# Fitting a helical minibinder to a rubrerythrin-domain protein

One tyrosine stood out at this site, sitting on a target helix with the binder's N-terminal stretch gathered around it. The target was a rubrerythrin diiron-binding domain-containing protein from Candidatus Glassbacteria, and the binder was a 63-residue miniprotein. All structures and binding outcomes here were computed, and none was measured.

Target sequence: MSENRSQDIQLIKLAAQVEKDSLQFLDKFIERAGASQIIPFLQQVQEESKGDLETIEVLLASLESEQVTNDMAGLSLDDYVKELQKKKSERYYPQARTKELLGELYNPIRVLGYLAESLNELADFYSTSASNIFYENEKSSFINMAAKKKDRADVVSRKRKEIITRFP

Starting binder: MTEEEIFRDLRERLKKLGPEAREEYEKFRRKESQGRFLSRHYGEEYALVFFLMFLERRRRREQ

This is the structural model for those sequences.
Amino acid sequence: MSENRSQDIQLIKLAAQVEKDSLQFLDKFIERAGASQIIPFLQQVQEESKGDLETIEVLLASLESEQVTNDMAGLSLDDYVKELQKKKSERYYPQARTKELLGELYNPIRVLGYLAESLNELADFYSTSASNIFYENEKSSFINMAAKKKDRADVVSRKRKEIITRFP
Amino acid sequence: MTEEEIFRDLRERLKKLGPEAREEYEKFRRKESQGRFLSRHYGEEYALVFFLMFLERRRRREQ
Repeated sequence: MSENRSQDIQLIKLAAQVEKDSLQFLDKFIERAGASQIIPFLQQVQEESKGDLETIEVLLASLESEQVTNDMAGLSLDDYVKELQKKKSERYYPQARTKELLGELYNPIRVLGYLAESLNELADFYSTSASNIFYENEKSSFINMAAKKKDRADVVSRKRKEIITRFP
Repeated sequence: MTEEEIFRDLRERLKKLGPEAREEYEKFRRKESQGRFLSRHYGEEYALVFFLMFLERRRRREQ
């Protein structure tokens, strides 16, 4: 029971890290992409993503307040996850991809294409991660988050298509 | 403990689980979206530690 809770918490912590990384990327995207005509739209996406992070952080806080004593018999897989999370501050998705791509993405169409792709990847992350969550409330939260990311990816894709048709 | 030491221990645990587990891990890492996501963006040590966590949970349910 408590081991299942601890494992769910580690996956939710990973989701929080992914959301923070995505926000940092989006921030840099707005700052560096030079796509001024789509900046208000990107800022709207940014605000929605801040809400997503808040949702995950609230879920995590409620779970961590239900403190459970760890087994101290030896190093568990939980202990390895905790150690890895302390040490991975600079090589996390999507910040690593952002550094590689920012030098080439000044075109609004390319920026929106990348954003839609990233949102679809996040949707897949949440959808597949939900299958590995033991407790139903947390699983449902991940399924809902997957749907939010997919819907947002569709909104971004429609915006991209709109711009393409204006500039044949 | 360094990331390399952690990864080495995780690989030894996987090796002790046998060839079926190793084959399943490679499928997770290369073909399944969660495993590909983790290995691509956070490193293979993330993919392996979470695979082992999920495998342990699955085997407990089967008991």

That tyrosine was target Tyr80, which met binder helix 1. Helix 3 lay against target Val18, Glu121 and Phe125, while helix 4 covered target Leu11, Leu14, Leu77, Val81 and Leu84. Every mutation was in the binder, and each design was built on and compared with the reference, meaning the best design up to that point.

## Along helix 4

Design 1 changed arginine 57 to asparagine, and predicted affinity was higher. The arginine had formed a salt bridge with target Asp8 and hydrogen bonds to Gln7 and the backbone of Asn4 and Asn132. Asparagine kept only the Gln7 bond, while binder Phe54 gained contact with that same glutamine. A shorter side chain may have let the helix settle, though the contacts alone did not explain the gain. This became the reference.

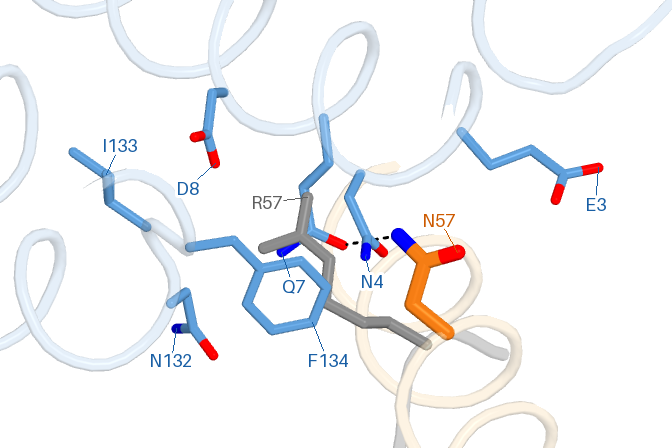
Arginine 57 to asparagine, with the old side chain gray, the new one orange, and target residues including Gln7, Asp8 and Asn132 blue. Throughout, dashed lines are the polar contacts of just the one model drawn; the discussion ignores those that don't recur across predictions.

Design 2 paired tyrosine 46 to isoleucine with valine 49 to proline and scored below the reference. Ile46 still met target Leu84, but lost Leu14 and the tyrosine's hydrogen bonds to the target backbone. Position 49 traded target Leu77 and Val81 for Tyr80, and the binder's N-terminal contacts thinned. Proline could have distorted helix 4, but this design could not separate the mutations.

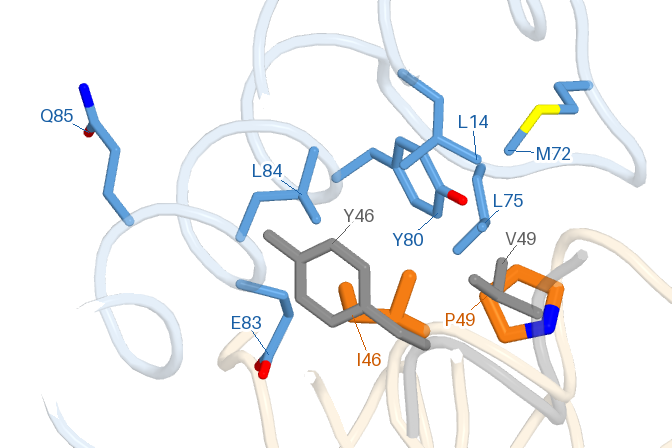
Tyrosine 46 to isoleucine and valine 49 to proline, with target Leu14, Tyr80, Leu84 and Gln85.

With phenylalanine 54 to leucine, design 3 had far lower predicted affinity. The ring had rested against target Gln7, Leu11 and Asn132. The mutant could not be placed reliably on the target, so there were no new contacts to inspect.

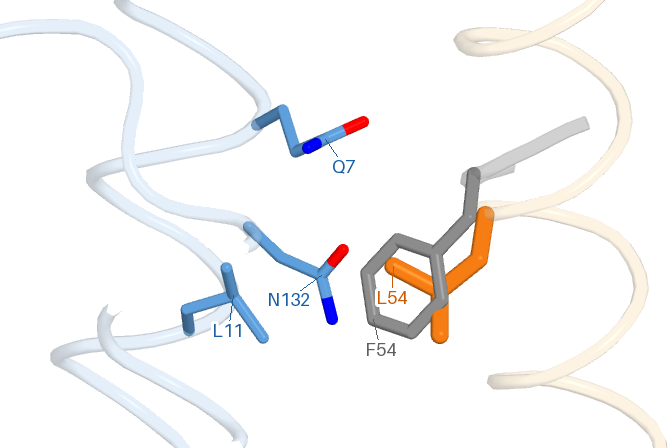
Phenylalanine 54 to leucine beside target Gln7, Leu11 and Asn132.

Design 4, phenylalanine 54 to isoleucine, scored far below the reference and also gave no trustworthy complex. In this background, a smaller aliphatic side chain apparently could not stand in for the ring.

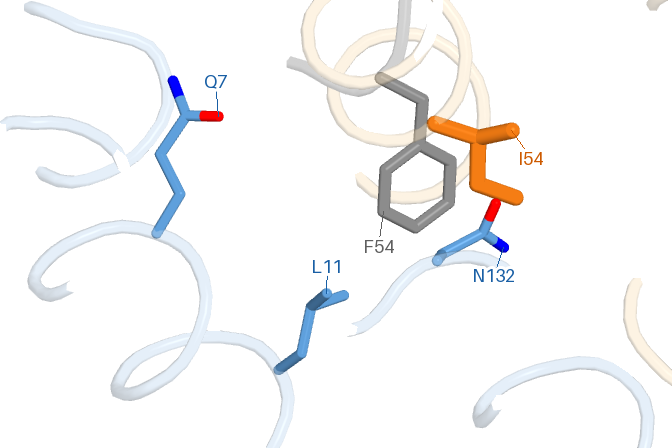
Phenylalanine 54 to isoleucine beside target Gln7, Leu11 and Asn132.

Design 5 combined lysine 31 to asparagine, tyrosine 46 to isoleucine and phenylalanine 54 to leucine. Predicted affinity was far lower, and the binding mode was unresolved. Binder Lys31 had made no lasting target contact, and Leu54 alone had already caused a similar drop, making it the simplest suspect.

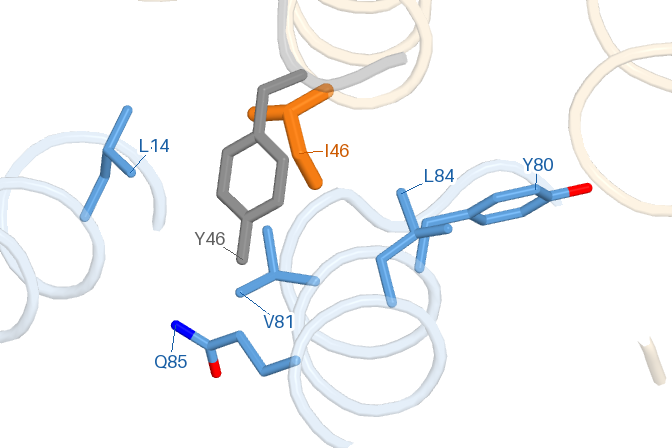
Tyrosine 46 to isoleucine, with target Leu14, Val81, Leu84 and Gln85.

## The start of helix 3 and the helix 4 face

Glutamate 32 to aspartate plus tyrosine 46 to isoleucine left design 6 about level with the reference. Neither acid at loop position 32 engaged the target steadily. Ile46 again kept only target Leu84, but binder Tyr42 and Glu45 picked up polar contacts with target Lys88, and binder Val49 reached Leu84, perhaps offsetting the loss.

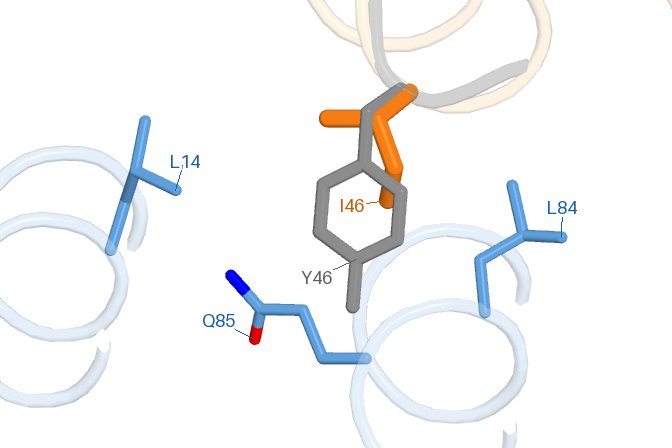
Tyrosine 46 to isoleucine near target Leu14, Leu84 and Gln85.

Design 7 carried serine 33 to glycine, tyrosine 46 to isoleucine and glutamate 56 to glutamine, and predicted affinity was essentially unchanged. Position 33 still only grazed target Asp124 and Thr128. Ile46 met target Leu84 and Lys88, Gln56 sat more firmly against target Leu77, and binder Gln34 gained target Phe125 and Thr128. These shifts brought no net benefit, so design 1 remained the reference.

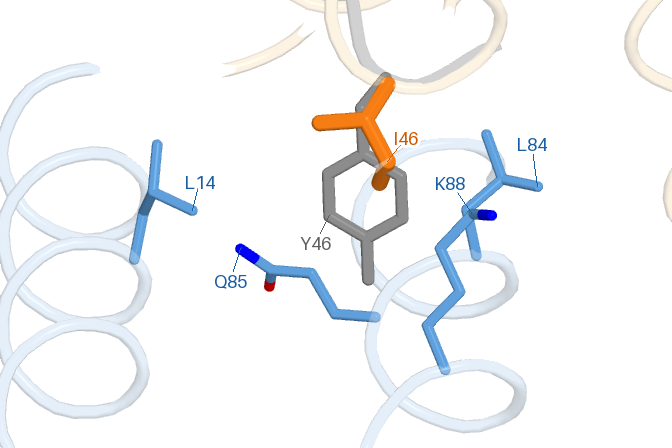
Tyrosine 46 to isoleucine among target Leu14, Leu84, Gln85 and Lys88.

Design 8 brought together glutamate 32 to aspartate, serine 33 to glycine and phenylalanine 54 to leucine, and it scored above the reference. Leu54 retained target Gln7 and Asn132 but lost Leu11. Asp32 and Gly33 brushed the target around Thr128, while binder Gln34, Tyr42 and Tyr46 gained contacts with target Phe125, Lys88 and Gln85, respectively.

Leucine 54 had been very costly alone, and the other mutations had appeared only in neutral designs. Perhaps changing the entry to helix 3 let the binder sit in a way that accommodated leucine. The gain belonged to the combination, and all three were carried forward.

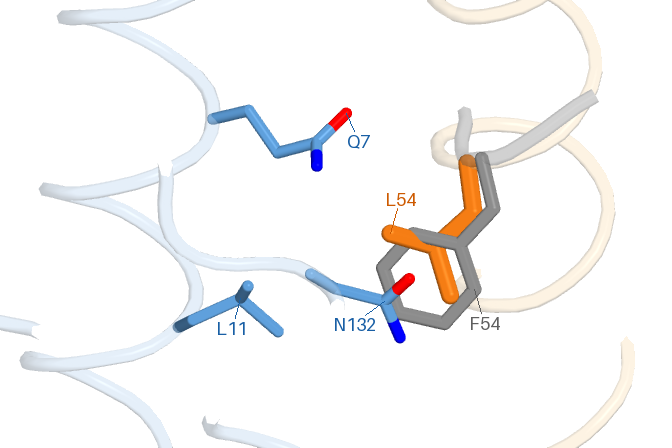
Phenylalanine 54 to leucine, with target Gln7, Leu11 and Asn132.

## Around the turn between helices 3 and 4

Predicted affinity was far lower for design 9, which changed tyrosine 42 to phenylalanine and glycine 43 to alanine. Tyr42 had leaned against target Val18 and hydrogen-bonded to Asp21, whereas the mutant had no dependable placement. Phenylalanine lacks the hydroxyl for that bond, and alanine may have strained a turn suited to glycine. Either could have been responsible.

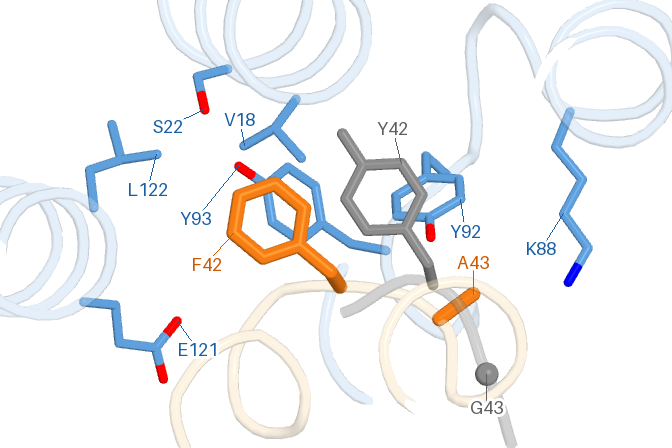
Tyrosine 42 to phenylalanine and glycine 43 to alanine, with target Val18, Lys88, Tyr92 and Tyr93.

Design 10 made valine 49 to proline alone and scored below the reference. The contacts again moved from target Leu77 and Val81 to Tyr80, and binder Tyr46 lost target Leu14. A new salt bridge from binder Arg40 to target Glu117 did not compensate. Proline lacks the amide hydrogen that a helix needs, so it probably accounted for design 2 as well.

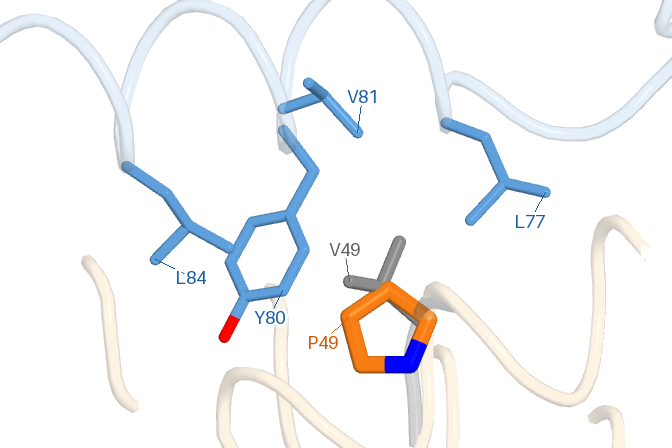
Valine 49 to proline among target Leu77, Tyr80, Val81 and Leu84.

Tyrosine 46 to isoleucine, isolated in design 11, left predicted affinity about the same and was not kept. Isoleucine lost target Leu14 but held Leu84, Gln85 and Lys88. Hydrophobic contact with that stretch seemed sufficient without an aromatic ring.

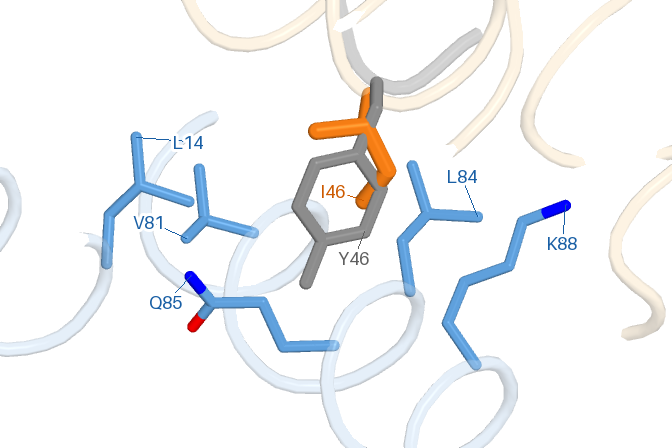
Tyrosine 46 to isoleucine, with target Leu14, Leu84, Gln85 and Lys88.

Design 12 changed leucine 38 to tyrosine, tyrosine 42 to serine and phenylalanine 50 to isoleucine. It scored far below the reference and yielded no credible complex. The original side chains had together covered target Leu11, Leu14, Val18 and Val81 and supplied the bond to Asp21. Crowding at 38 and cavities at 42 and 50 were all plausible causes.

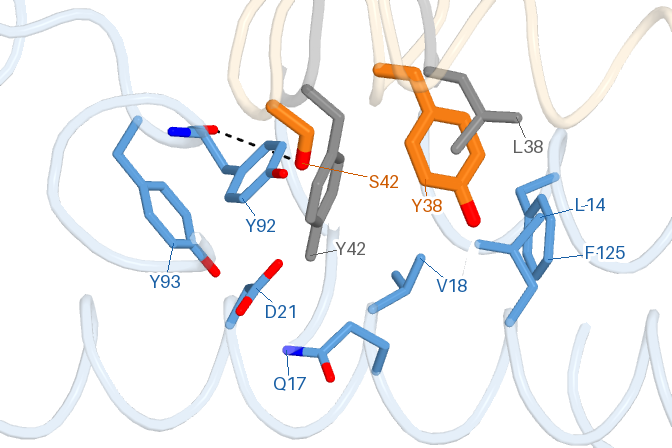
Tyrosine 42 to serine and leucine 38 to tyrosine, with target Leu14, Val18, Asp21 and Phe125.

## The target's Phe125 patch and the binder's flanks

Design 13 joined glutamine 34 to leucine with glutamate 56 to glutamine, giving higher predicted affinity. Gln34 had hydrogen-bonded to target Thr128, Ser129 and Asn132, whereas Leu34 simply nestled against Phe125 and Thr128. Position 56 still only skimmed target Leu77, and binder Arg61 exchanged contact with target Phe134 for a hydrogen bond to Asn4.

Leucine is cheaper to remove from water than glutamine, which may have suited this aromatic neighborhood. It was the likelier contributor, although neither mutation was tested alone. Both entered the reference.

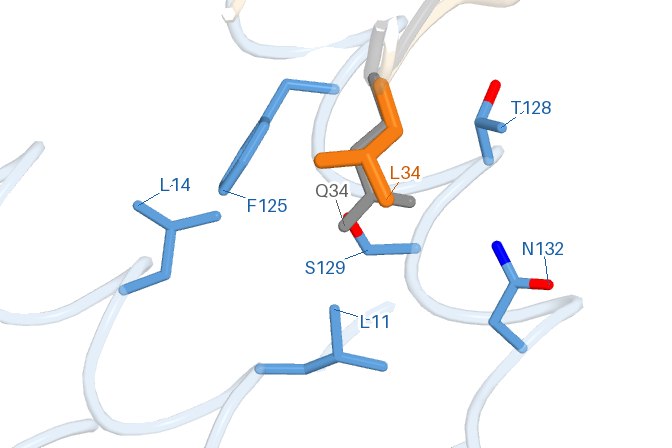
Glutamine 34 to leucine near target Phe125, Thr128, Ser129 and Asn132.

Aspartate 9 to lysine, in design 14, scored on a par with the reference and was not retained. Lysine lost the hydrogen bond to target Tyr80 but still lay against it, and binder Ile6 and Arg13 gained target Leu84 and Leu77. That hydrogen bond appeared dispensable.

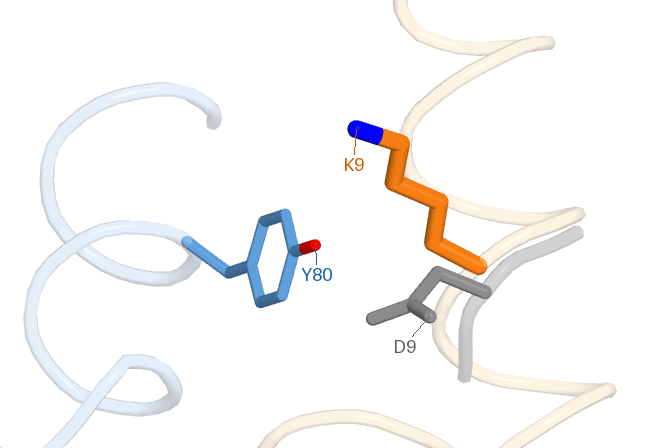
Aspartate 9 to lysine beside target Tyr80.

Design 15 changed phenylalanine 37 to asparagine and arginine 61 to tyrosine, and its predicted affinity was far lower. Phe37 had filled a pocket formed by target Val18, Tyr92, Glu121, Leu122 and Phe125. Asn37 kept only Phe125 and added a hydrogen bond to target Asp124. Tyr61 touched target Asn4 without the arginine's hydrogen bond. Emptying the largely hydrophobic pocket was probably the greater cost, though the mutations were not separated.

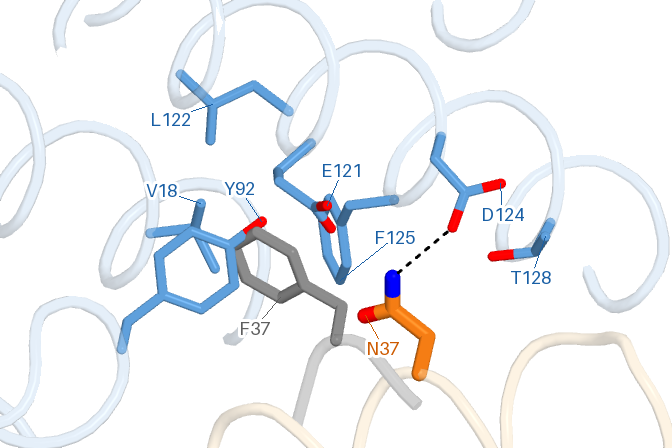
Phenylalanine 37 to asparagine, with target Val18, Tyr92, Leu122, Asp124 and Phe125.

In design 16, lysine 16 to glutamate and tyrosine 25 to tryptophan made no appreciable difference to predicted affinity. Neither position held a steady target contact before or after, which fitted the outcome despite some reshuffling around target Tyr80. The reference stayed as it was.

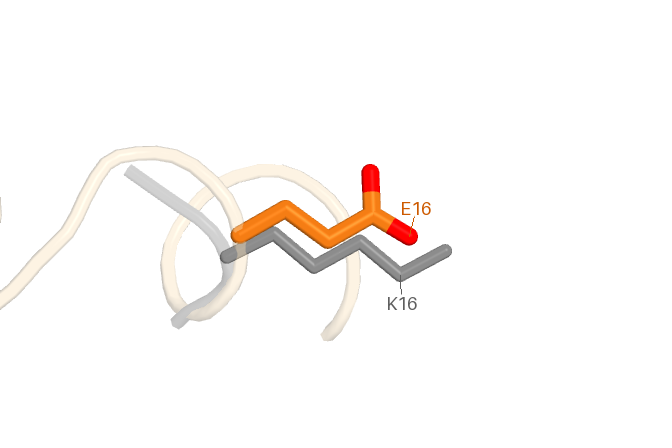
Lysine 16 to glutamate, with no target residue near enough to draw.

## The whole interface

Design 13 was the best overall, with predicted affinity far higher than the start and a confidently modelled interface. It differed from the starting binder at Asp32, Gly33, Leu34, Leu54, Gln56 and Asn57.

Final binder: MTEEEIFRDLRERLKKLGPEAREEYEKFRRKDGLGRFLSRHYGEEYALVFFLMLLQNRRRREQ

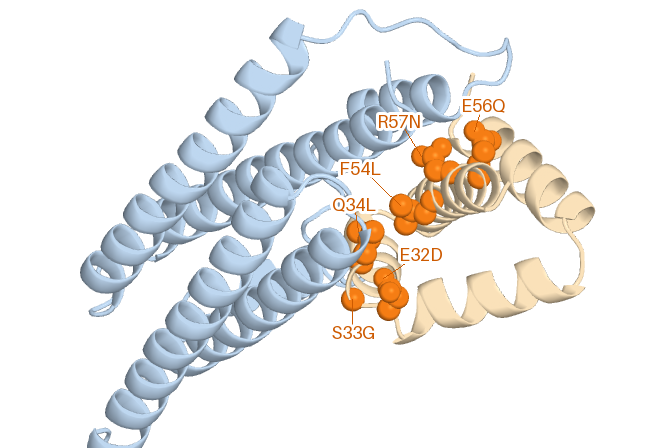
The final complex, with the target pale blue, the binder pale orange, and side chains that differ from the start as orange spheres.

The predictions favored a hydrophobic face with aromatic anchors: binder Phe37 in the pocket beside target Phe125, Tyr42 bonded to target Asp21, and Leu38 and Phe50 over target Leu14. The evidence for each came from contacts and combined mutations. They also favored valine over proline at 49, against target Leu77 and Val81, and probably leucine at 34, while accepting tyrosine or isoleucine at 46.

At the edges, the predictions preferred a short amide at 57 facing target Gln7, and allowed either charge at 9 against target Tyr80. They disfavored proline within helix 4 and designs that shrank the anchors at 37, 42 or 50. At 54, they supported replacing phenylalanine only with leucine, and only alongside binder Asp32 and Gly33.